# Design review: a minibinder against a putative Bacillota acetyltransferase

The binder covers a surface of the target, a putative acetyltransferase from Bacillota, where helices and loops present aromatic and aliphatic side chains among acidic and basic ones. The starting design has 63 residues and lays the first of its three helices across this surface.

Target sequence: MDKCRLIKPDISYEKDIISFRKEMLDANSSMDGTGPLKRMDSIVEWLEFNHRLENKNTVPANWVTTEQYIYVREIDNKIIGMIQFRHYFNDYIEKYAGHIGYSVRPDERRKGYAKRMLSDCLQICKAYGLKDVLILCIQGNEGSKRTIMANGGIYESTVYCESDDVYLERYWIHL

Starting binder sequence: MDEDRLDIEDRAGFVALAGLVYNDYVKATGDTSYADPIRNAFKFNYREQKELIEKMREGIERH

Here is the predicted structure of the unmutated complex.
């Protein structure tokens, strides 16, 4: 009934991307899996950022090739969530970010969409050629922990992130 | 809600953006002096990252 699919964002979703950002900000929510969207002036700029990050010829040396997705409910074309797939690691990503970041729209939470969105993204990771996926959540975030565990996450370790003053739980998902 | 905390994903996005702007900056100006700030961008808070990006964008516009 509520079939959803991962697509790369495009300009036809501009109004709903703006609405998604506003709702997340109004709820004082983190915007994991959206890159710099939270504080970026224009959606056109954000789309260009995404295109440059996914291309090995334009990605900056201090980052890694990255794919940005939106999770869209087909019946009403509503953005339910956003998820990023970072293809490989640098030192920062390996320790503090992992392969995946995601967020679910505030009014669509606790309906099972996070689990489904992550499951669908893991198929993209597998098709890309990954055998293992690293995903992190802030310690105490039981919703994210349940989502990761439901997708086969196996706890590895907890690390302290001094820059953000948080503890991060690191999980591996075997594909 | 911690509005002043750059969460993990917000920081990642701005680190990557700073890298893109740096590449454009060096291409436009030939100036590599921001290499160290870019390498250390993950340590910066939001204001510091924004200021770094703005400086480089201003330099691009002058060239």
């Amino acid at each position: 009934m509520d079939k959803c699919r991962l697509i790369k964002p495009d300009i036809s979703y501009e109004k709903d991307i703006i609405s998604f950002r506003k709702e997340m900000l109004d709820a004082n929510s983190s915007m994991d899996g959206t890159g710099p969207l939270k504080r970026m002036d224009s959606i056109v700029e954000w789309l260009e950022f995404n295109h440059r990050l996914e291309n090995k010829n334009t990605v900056p040396a201090n980052w890694v090739t990255t794919e940005q997705y939106i999770y869209v409910r087909e019946i009403d074309n509503k953005i339910i969530g956003m998820i990023q797939f970072r293809h490989y690691f640098n030192d920062y990503i390996e320790k503090y970010a992992g392969h995946i970041g995601y967020s679910v729209r505030p009014d669509e939470r606790r309906k099972g969409y996070a689990k489904r969105m992550l499951s669908d993204c893991l198929q993209i990771c597998k098709a890309y050629g990954l055998k293992d996926v690293l995903i992190l959540c802030i310690q105490g975030n039981e919703g994210s922990k349940r989502t990761i565990m439901a997708n086969g996450g196996i706890y590895e370790s907890t690390v302290y992130c001094e820059s953000d003053d948080v503890y991060l739980e690191r999980y591996w998902i075997h594909l | 809600m911690d509005e002043d905390r750059l969460d993990i994903e917000d920081r990642a996005g701005f680190v990557a953006l700073a890298g893109l702007v740096y590449n454009d900056y060096v291409k436009a100006t030939g100036d590599t002096s921001y290499a160290d700030p870019i390498r250390n961008a993950f340590k910066f808070n939001y204001r510091e990252q924004k200021e770094l990006i703005e400086k480089m964008r201003e330099g691009i516009e002058r060239h």

Every structure and every effect on binding described here comes from computation, not from measurement. Each variant is made from the current lead, the best design so far, and compared with it. Swapped residues always belong to the binder.

## Helix 1 and the loop leading into it

The first variant changes Arg11 to Lys, Leu20 to Phe and Arg57 to Glu. Arg11 touches target Tyr92, Ser163 and Asp164, Leu20 lies against target Phe49, Arg52, Leu53 and Pro60, and Arg57 pairs with target Glu45. The combination is expected to hurt. Lys11 keeps the same partners, Phe20 adds target Val59, and Glu57 pairs with target Arg39. The binder also shifts and sheds contacts elsewhere, which may explain the loss.

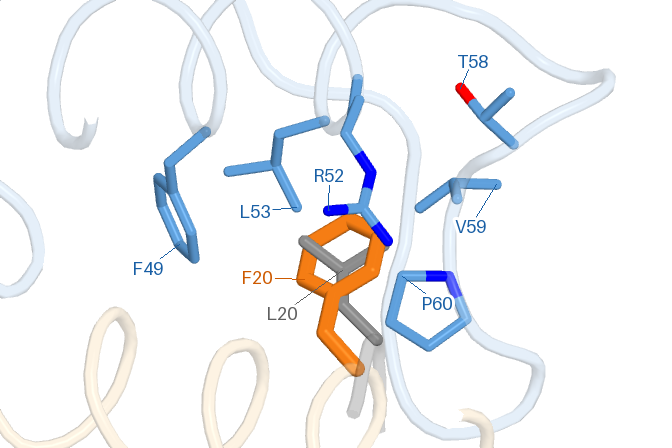
Leu20 to Phe beside target Phe49, Arg52, Leu53 and Pro60, with the old side chain gray, the new one orange and target residues blue. Only one of the repeated predictions is pictured each time, with dashes for its possible hydrogen bonds; the text goes by what most predictions agree on, which may be fewer bonds.

Asp7 to Thr comes with Ala12 to Ile. Asp7, in the leading loop, sits near the like charge of target Asp32, while Ala12 touches target Trp63. The result is a predicted gain, and this variant becomes the current lead. Ile12 reaches target Trp63, Arg86 and Tyr92, and Thr7 only grazes target Asp164. Binder Arg11 also gains a hydrogen bond to target Tyr92. Fuller packing and relief of charge repulsion may both contribute.

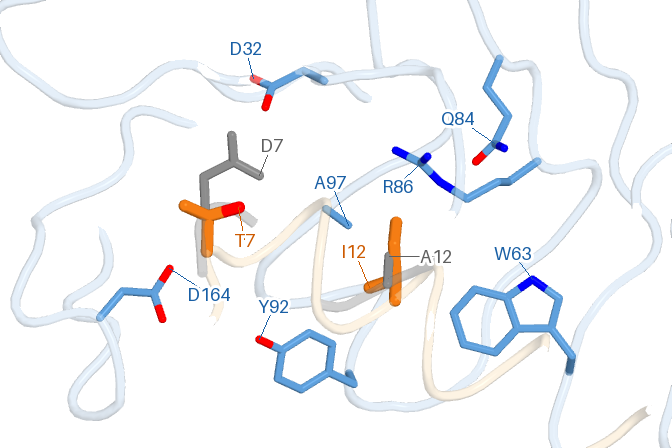
Ala12 to Ile and Asp7 to Thr, with target Asp32, Trp63, Arg86, Tyr92 and Asp164.

## The middle of helix 1 and neighboring helix 2

Gly19 to His is paired with Phe42 to Asp. Gly19 skims target Pro60 and Asn62, and Phe42, on helix 2, rests on target Trp63 and Tyr92. These swaps are predicted to be deleterious. His19 packs against both its neighbors and hydrogen-bonds to Asn62, but Asp42 holds no lasting contact. Trading an aromatic ring for a charge beside the target's rings probably outweighs what histidine adds.

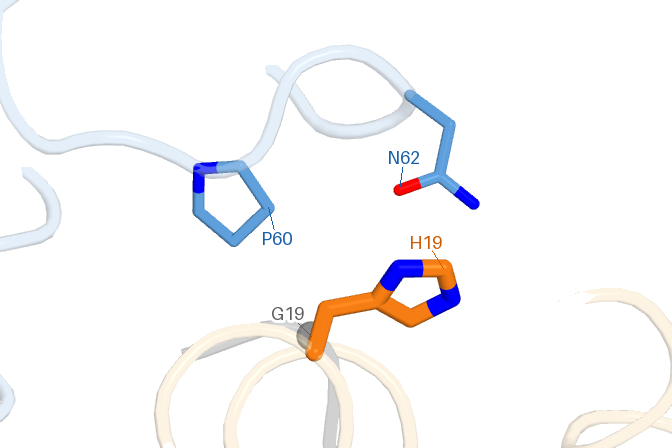
Gly19 to His next to target Pro60 and Asn62.

The next swaps are Leu17 to Ile and Phe42 to Ala. Leu17 sits against target Pro36, Met40 and Phe49, while Phe42 spans target Trp63 and Tyr92. Together they are expected to reduce affinity. Ile17 keeps the same partners, but Ala42 reaches only Tyr92, and binder Glu9 loses its salt bridge to target Arg86. Thinner coverage of the aromatic patch is a plausible cause.

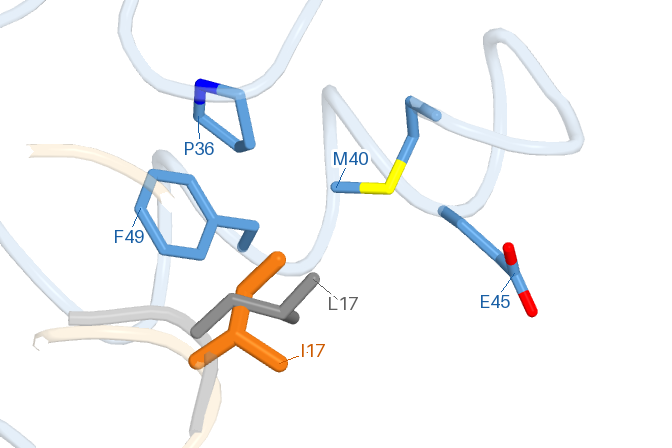
Leu17 to Ile among target Pro36, Met40, Glu45 and Phe49.

Thr7 to Lys and Leu17 to Val alter a glancing contact with target Asp164 and the packing against target Pro36, Met40 and Phe49. A predicted loss follows. Lys7 remains peripheral, and Val17 no longer reaches Met40. Valine may be too short here, although binder Ile8, Glu9 and Arg11 also lose interactions.

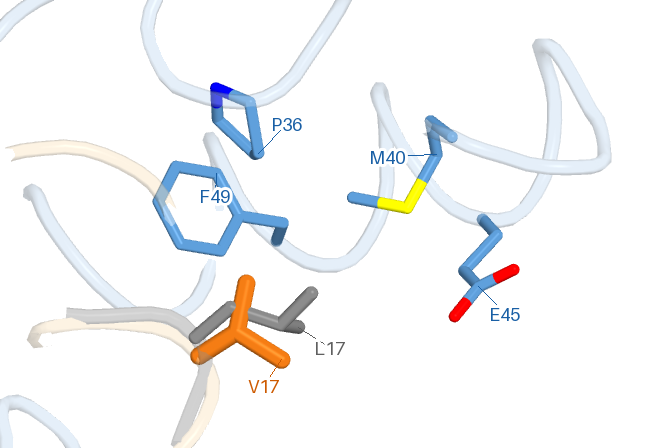
Leu17 to Val facing target Pro36, Met40, Glu45 and Phe49.

## Around target Arg86 and Tyr92

Glu9 to Tyr is combined with Gly13 to Glu. Glu9 touches target Asp32, hydrogen-bonds to the backbone of target Gly33 and pairs with target Arg86; Gly13 lies lightly against target Gly35, Pro36 and Phe49. This pair is expected to hurt. Tyr9 contacts target Ser30, Asp32 and Ile138 without the former polar bonds, and Glu13 presses on Gly35. Both the lost salt bridge and a new charge in a close-fitting spot could be costly.

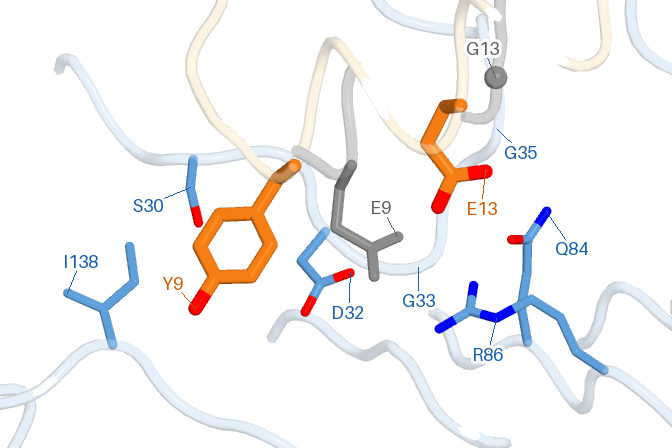
Glu9 to Tyr and Gly13 to Glu, with target Ser30, Asp32, Gly33, Gly35 and Arg86.

Another variant carries Glu3 to Asp, Ile12 to Gly and Phe42 to Leu. Glu3 brushes target Arg39, Ile12 and Phe42 share target Trp63 and Tyr92, and Ile12 also meets target Arg86. The set is predicted to be deleterious. Asp3 makes a backbone hydrogen bond to Arg39, but Gly12 scarcely reaches Trp63 and Leu42 keeps only Tyr92. Lost hydrophobic packing is the likely reason, and glycine may also loosen the helix.

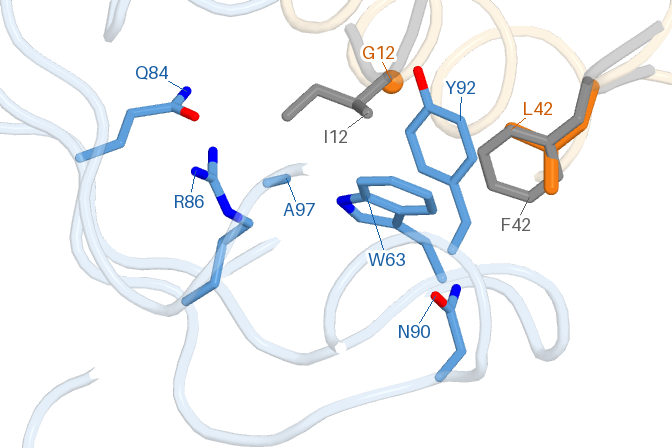
Ile12 to Gly and Phe42 to Leu near target Trp63, Arg86 and Tyr92.

Ile8 to Trp and Leu20 to Trp lie toward opposite ends of helix 1. Ile8 nestles among target Tyr92, Tyr96, Cys161, Asp164 and Leu168, and Leu20 covers the patch around target Phe49. The outcome is a predicted loss. Trp8 reaches target Leu136 and Ile138 but leaves Tyr92 and Cys161, while Trp20 gains target Met40 and Glu48 and gives up Leu53. Binder Glu9 loses its polar bonds, suggesting that the large rings disturb the helix's fit.

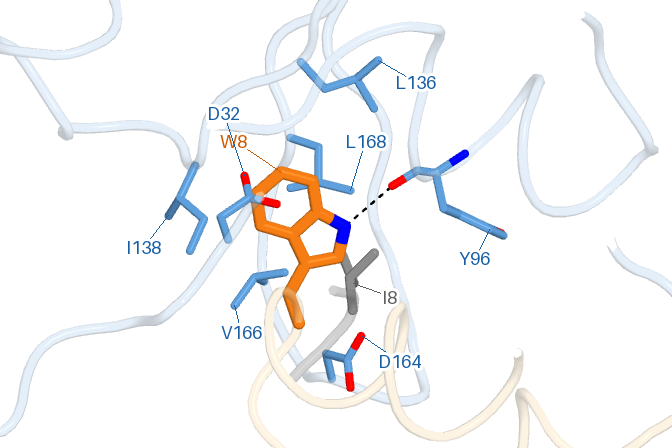
Ile8 to Trp among target Tyr96, Leu136, Ile138, Asp164 and Leu168.

Glu9 to Val, Asp10 to Pro and Leu20 to Ile come together. Glu9 and Asp10 form salt bridges with target Arg86 and Lys38, respectively, and Leu20 occupies the target's Phe49 patch. The variant is expected to reduce affinity sharply. Ile20 keeps leucine's partners, but the salt bridges vanish, Pro10 meets target Asp164 and the binder shifts. Lost charge pairing and proline's constraint on the backbone are the likelier causes.

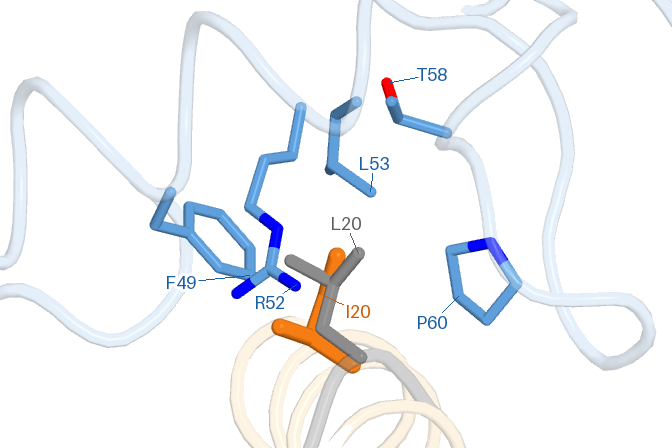
Leu20 to Ile against target Phe49, Arg52, Leu53 and Pro60.

## Around target Phe49 and Trp63

The swaps here are Glu3 to Tyr, Thr7 to Trp and Leu17 to His. Glu3 and Thr7 graze target Arg39 and Asp164, respectively, and Leu17 contacts target Pro36, Met40 and Phe49. They are expected to hurt. Tyr3 stays marginal, Trp7 finds target Ser30 and Ile138, and His17 retains leucine's neighbors. The contacts do not explain the loss, though polar histidine may suit this greasy site poorly.

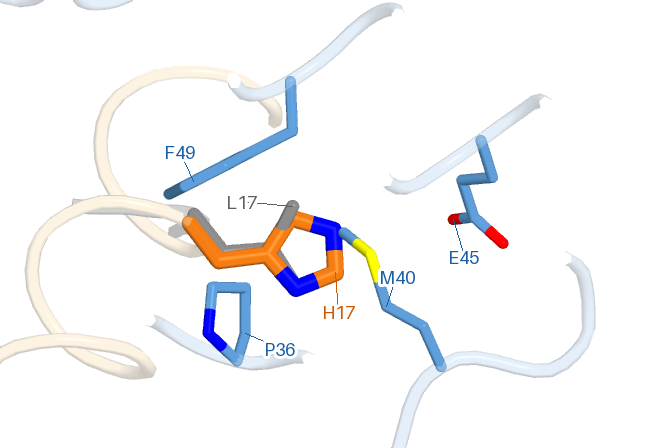
Leu17 to His beside target Pro36, Met40, Glu45 and Phe49.

Ala16 to Gly accompanies Tyr46 to Leu. Ala16 tucks against target Phe49, Leu53 and Trp63, and Tyr46, on helix 3, leans on target Arg39. This brings a predicted loss. Leu46 still meets Arg39, but Gly16 makes only faint contact, and binder Glu9 and Ile12 part from target Arg86. Alanine's methyl group probably both fills a small hollow and steadies the helix.

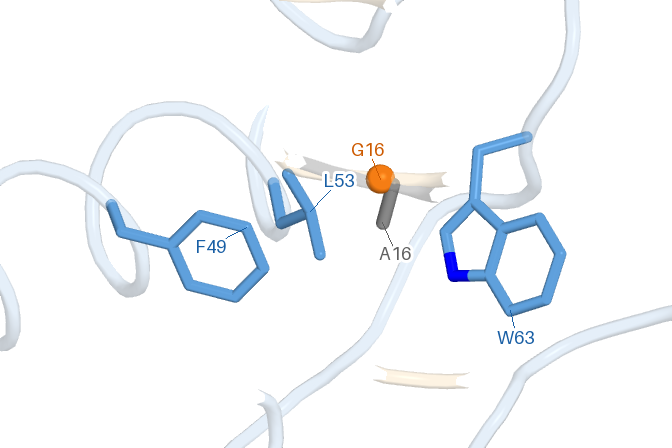
Ala16 to Gly with target Phe49, Leu53 and Trp63.

Next come Glu3 to Lys, Ile8 to Phe and Ile12 to Glu. Glu3 skims target Arg39, Ile8 fills the site by target Tyr96, and Ile12 contacts target Trp63, Arg86 and Tyr92. The trio is predicted to be deleterious. Lys3 finds no stable partner, and Phe8 loses target Tyr92 and Cys161. Glu12 pairs with Arg86 while binder Glu9 lets it go, so the design appears to sacrifice packing merely to relocate a salt bridge.

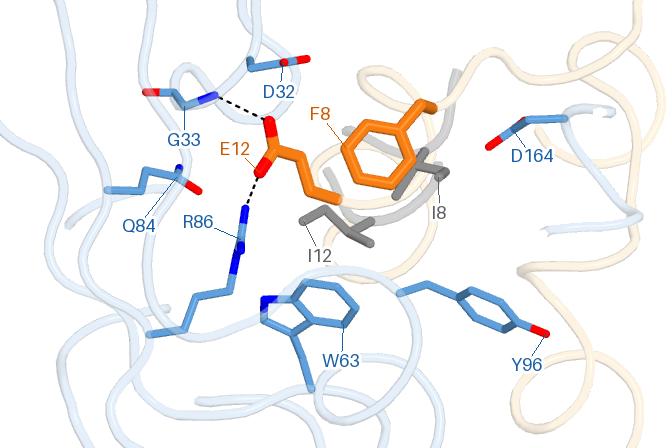
Ile8 to Phe and Ile12 to Glu, with target Trp63, Arg86, Tyr96 and Asp164.

Leu20 to Val and Arg57 to Gly involve the packing around target Phe49 and the salt bridge to target Glu45. The pair is predicted to be neutral, and the current lead stays. Val20 keeps target Phe49, Arg52 and Pro60 but not Leu53, and Gly57 disengages. Unless the swaps offset each other, neither leucine's full reach nor this salt bridge seems essential.

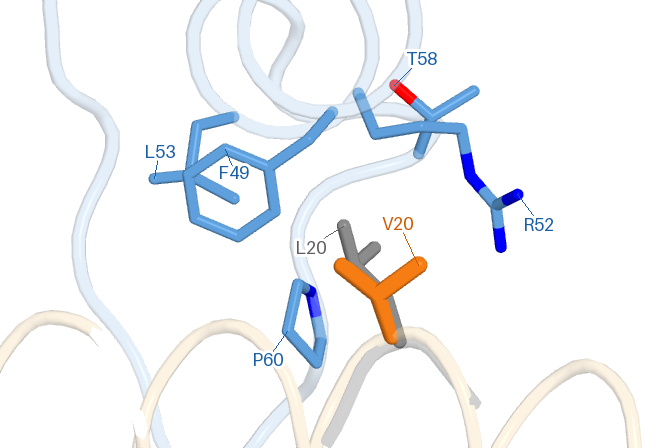
Leu20 to Val near target Phe49, Arg52, Leu53 and Pro60.

## The charged residues and the target's Pro60 loop

Arg11 to Phe is joined by Asp24 to Glu. Arg11 packs and hydrogen-bonds with target Tyr92 and pairs with target Asp164, while Asp24 pairs with target Arg52. The predicted loss is large. Glu24 preserves its salt bridge, whereas Phe11 keeps only the packing against Tyr92. This points to arginine's polar interactions, which a phenyl ring cannot supply.

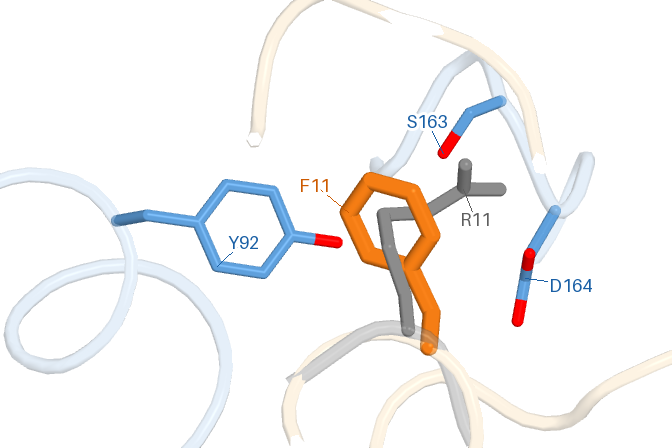
Arg11 to Phe beside target Tyr92, Ser163 and Asp164.

Glu3 to Gln and Asn23 to Thr change residues in light contact, the former with target Arg39 and the latter with target Thr58, Val59 and Pro60. Affinity is expected to stay about the same, and neither swap is kept. Gln3 still brushes Arg39 and Thr23 brushes Pro60, consistent with these side chains contributing little.

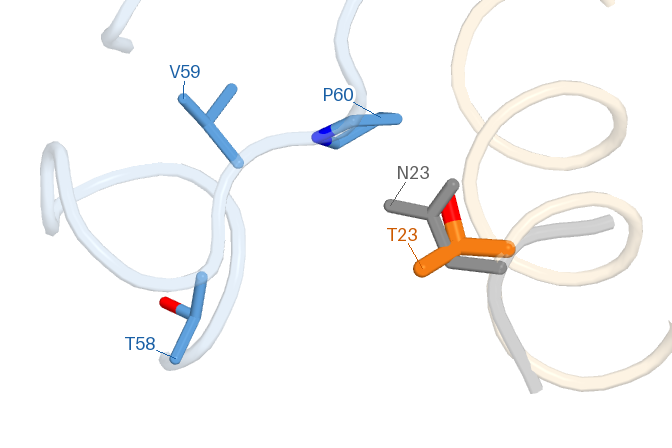
Asn23 to Thr alongside target Thr58, Val59 and Pro60.

A further variant has Phe14 to Pro and Asp24 to Tyr. Phe14 lies on target Pro36 and Arg39, and Asp24 pairs with target Arg52. It is expected to hurt considerably. Pro14 hardly reaches Arg39, and Tyr24 has no settled partner. Beyond the lost packing and salt bridge, a mid-helix proline probably distorts the main binding element.

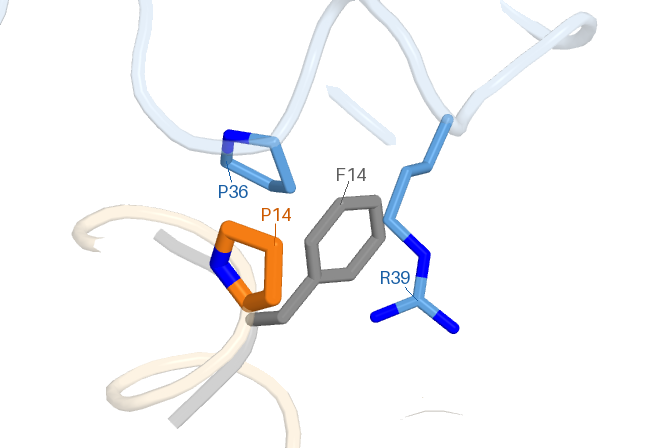
Phe14 to Pro next to target Pro36 and Arg39.

Arg11 to Gln is tried with Leu20 to Trp. Arg11 links target Tyr92 and Asp164, and Leu20 sits on the target's Phe49 patch. The combination is predicted to be strongly deleterious. Trp20 keeps leucine's partners and adds a hydrogen bond to the backbone of target Thr58, but Gln11 merely rests on Tyr92. Binder Asp10 also loses target Lys38. The missing charge at position 11 is again a likely factor, though tryptophan's bulk may contribute.

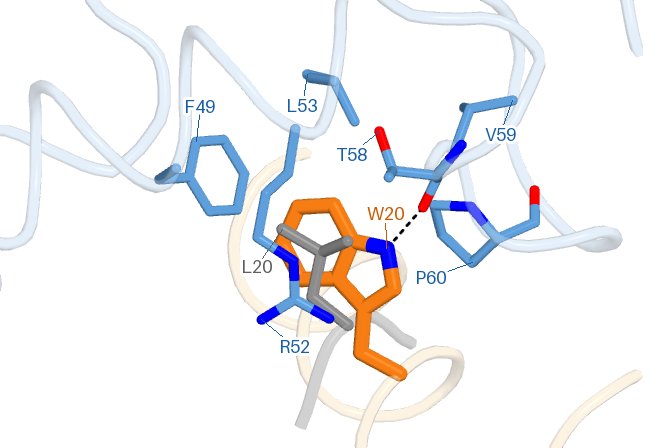
Leu20 to Trp among target Phe49, Arg52, Leu53, Thr58 and Pro60.

Arg5 to Lys, Asp10 to Glu and Gly19 to Lys are made together. Arg5 hovers by target Arg39 and Ser163 through Asp165, Asp10 pairs with target Lys38, and Gly19 skims target Pro60 and Asn62. These swaps are expected to enhance affinity, and all pass into the current lead. Lys5 hydrogen-bonds through its backbone to Arg39 and also bonds to the backbone of target Asp164. Glu10 pairs with Arg39, and Lys19 lies against target Pro60 and Trp63. A better anchored loop and added packing may share the credit.

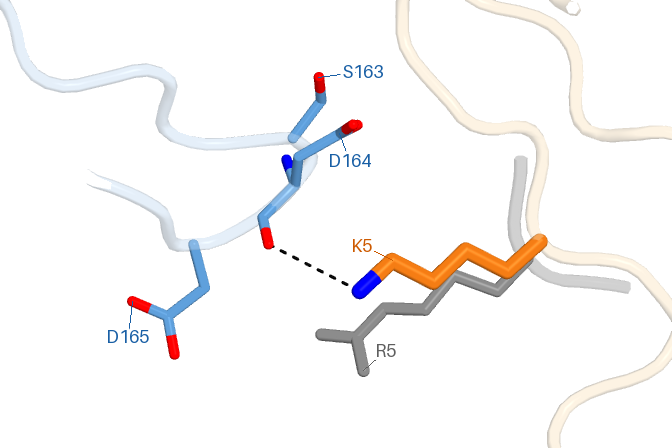
Arg5 to Lys near target Ser163, Asp164 and Asp165.

Ile8 to Leu and Glu9 to Leu change the start of helix 1. Ile8 occupies the site by target Tyr96, and Glu9 bonds to target Gly33 and Arg86. A large predicted loss results. Leu8 gives up target Tyr92 and Leu168, Leu9 touches target Asp32 and Ala97 without polar bonds, and binder Lys5 loses its hold. This end of the interface appears to depend on both side-chain shape and charge pairing.

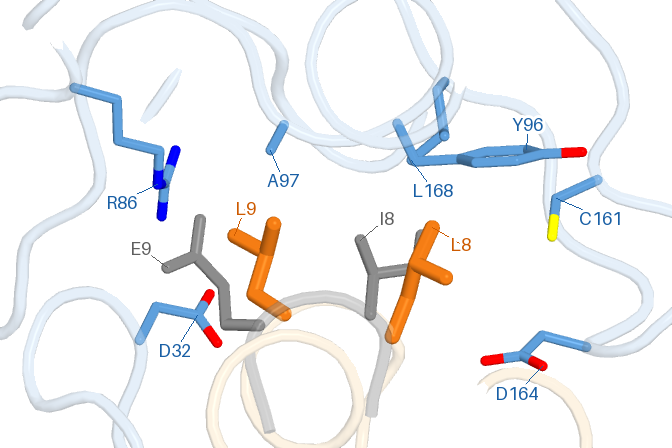
Ile8 to Leu and Glu9 to Leu, with target Asp32, Arg86, Tyr96, Cys161 and Leu168.

## The whole interface

The best design carries Arg5 to Lys, Asp7 to Thr, Asp10 to Glu, Ala12 to Ile and Gly19 to Lys. It shows a large predicted gain over the start, and its interface is modelled with confidence.

Final binder sequence: MDEDKLTIEERIGFVALAKLVYNDYVKATGDTSYADPIRNAFKFNYREQKELIEKMREGIERH

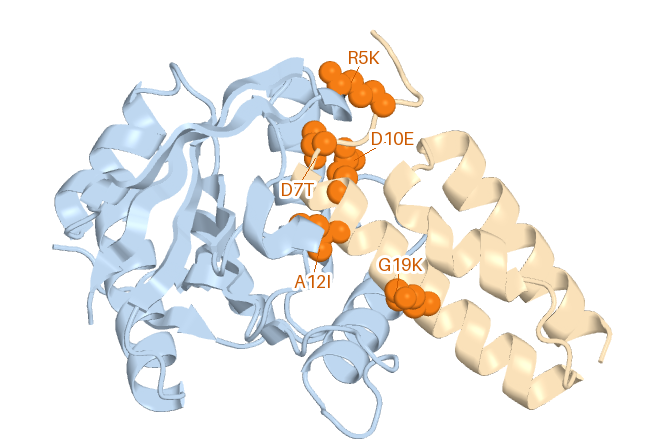
The final complex, with the target pale blue, the binder pale orange and side chains that differ from the start as orange spheres.

The predictions favor a helix with a closely fitted hydrophobic face, although every variant combines swaps, so individual preferences are inferred. On the binder, Ile8 suits the site by target Tyr96, while Ile12 and Phe42 cover target Trp63 and Tyr92. Binder Phe14 lies on target Pro36, and a small Ala16 with aliphatic residues at 17 and 20 surrounds target Phe49.

The favored polar anchors are an acid at binder position 9 for target Arg86, arginine at 11 for target Tyr92 and Asp164, and probably an acid at 24 for target Arg52. Binder Lys5, Glu10 and Lys19 are favored as a group, and positions 3, 23 and 57 look more tolerant. The predictions argue against proline in helix 1, glycine at 12 or 16, large rings at 8 or 20, and especially combinations that remove the charge at 9 or 11.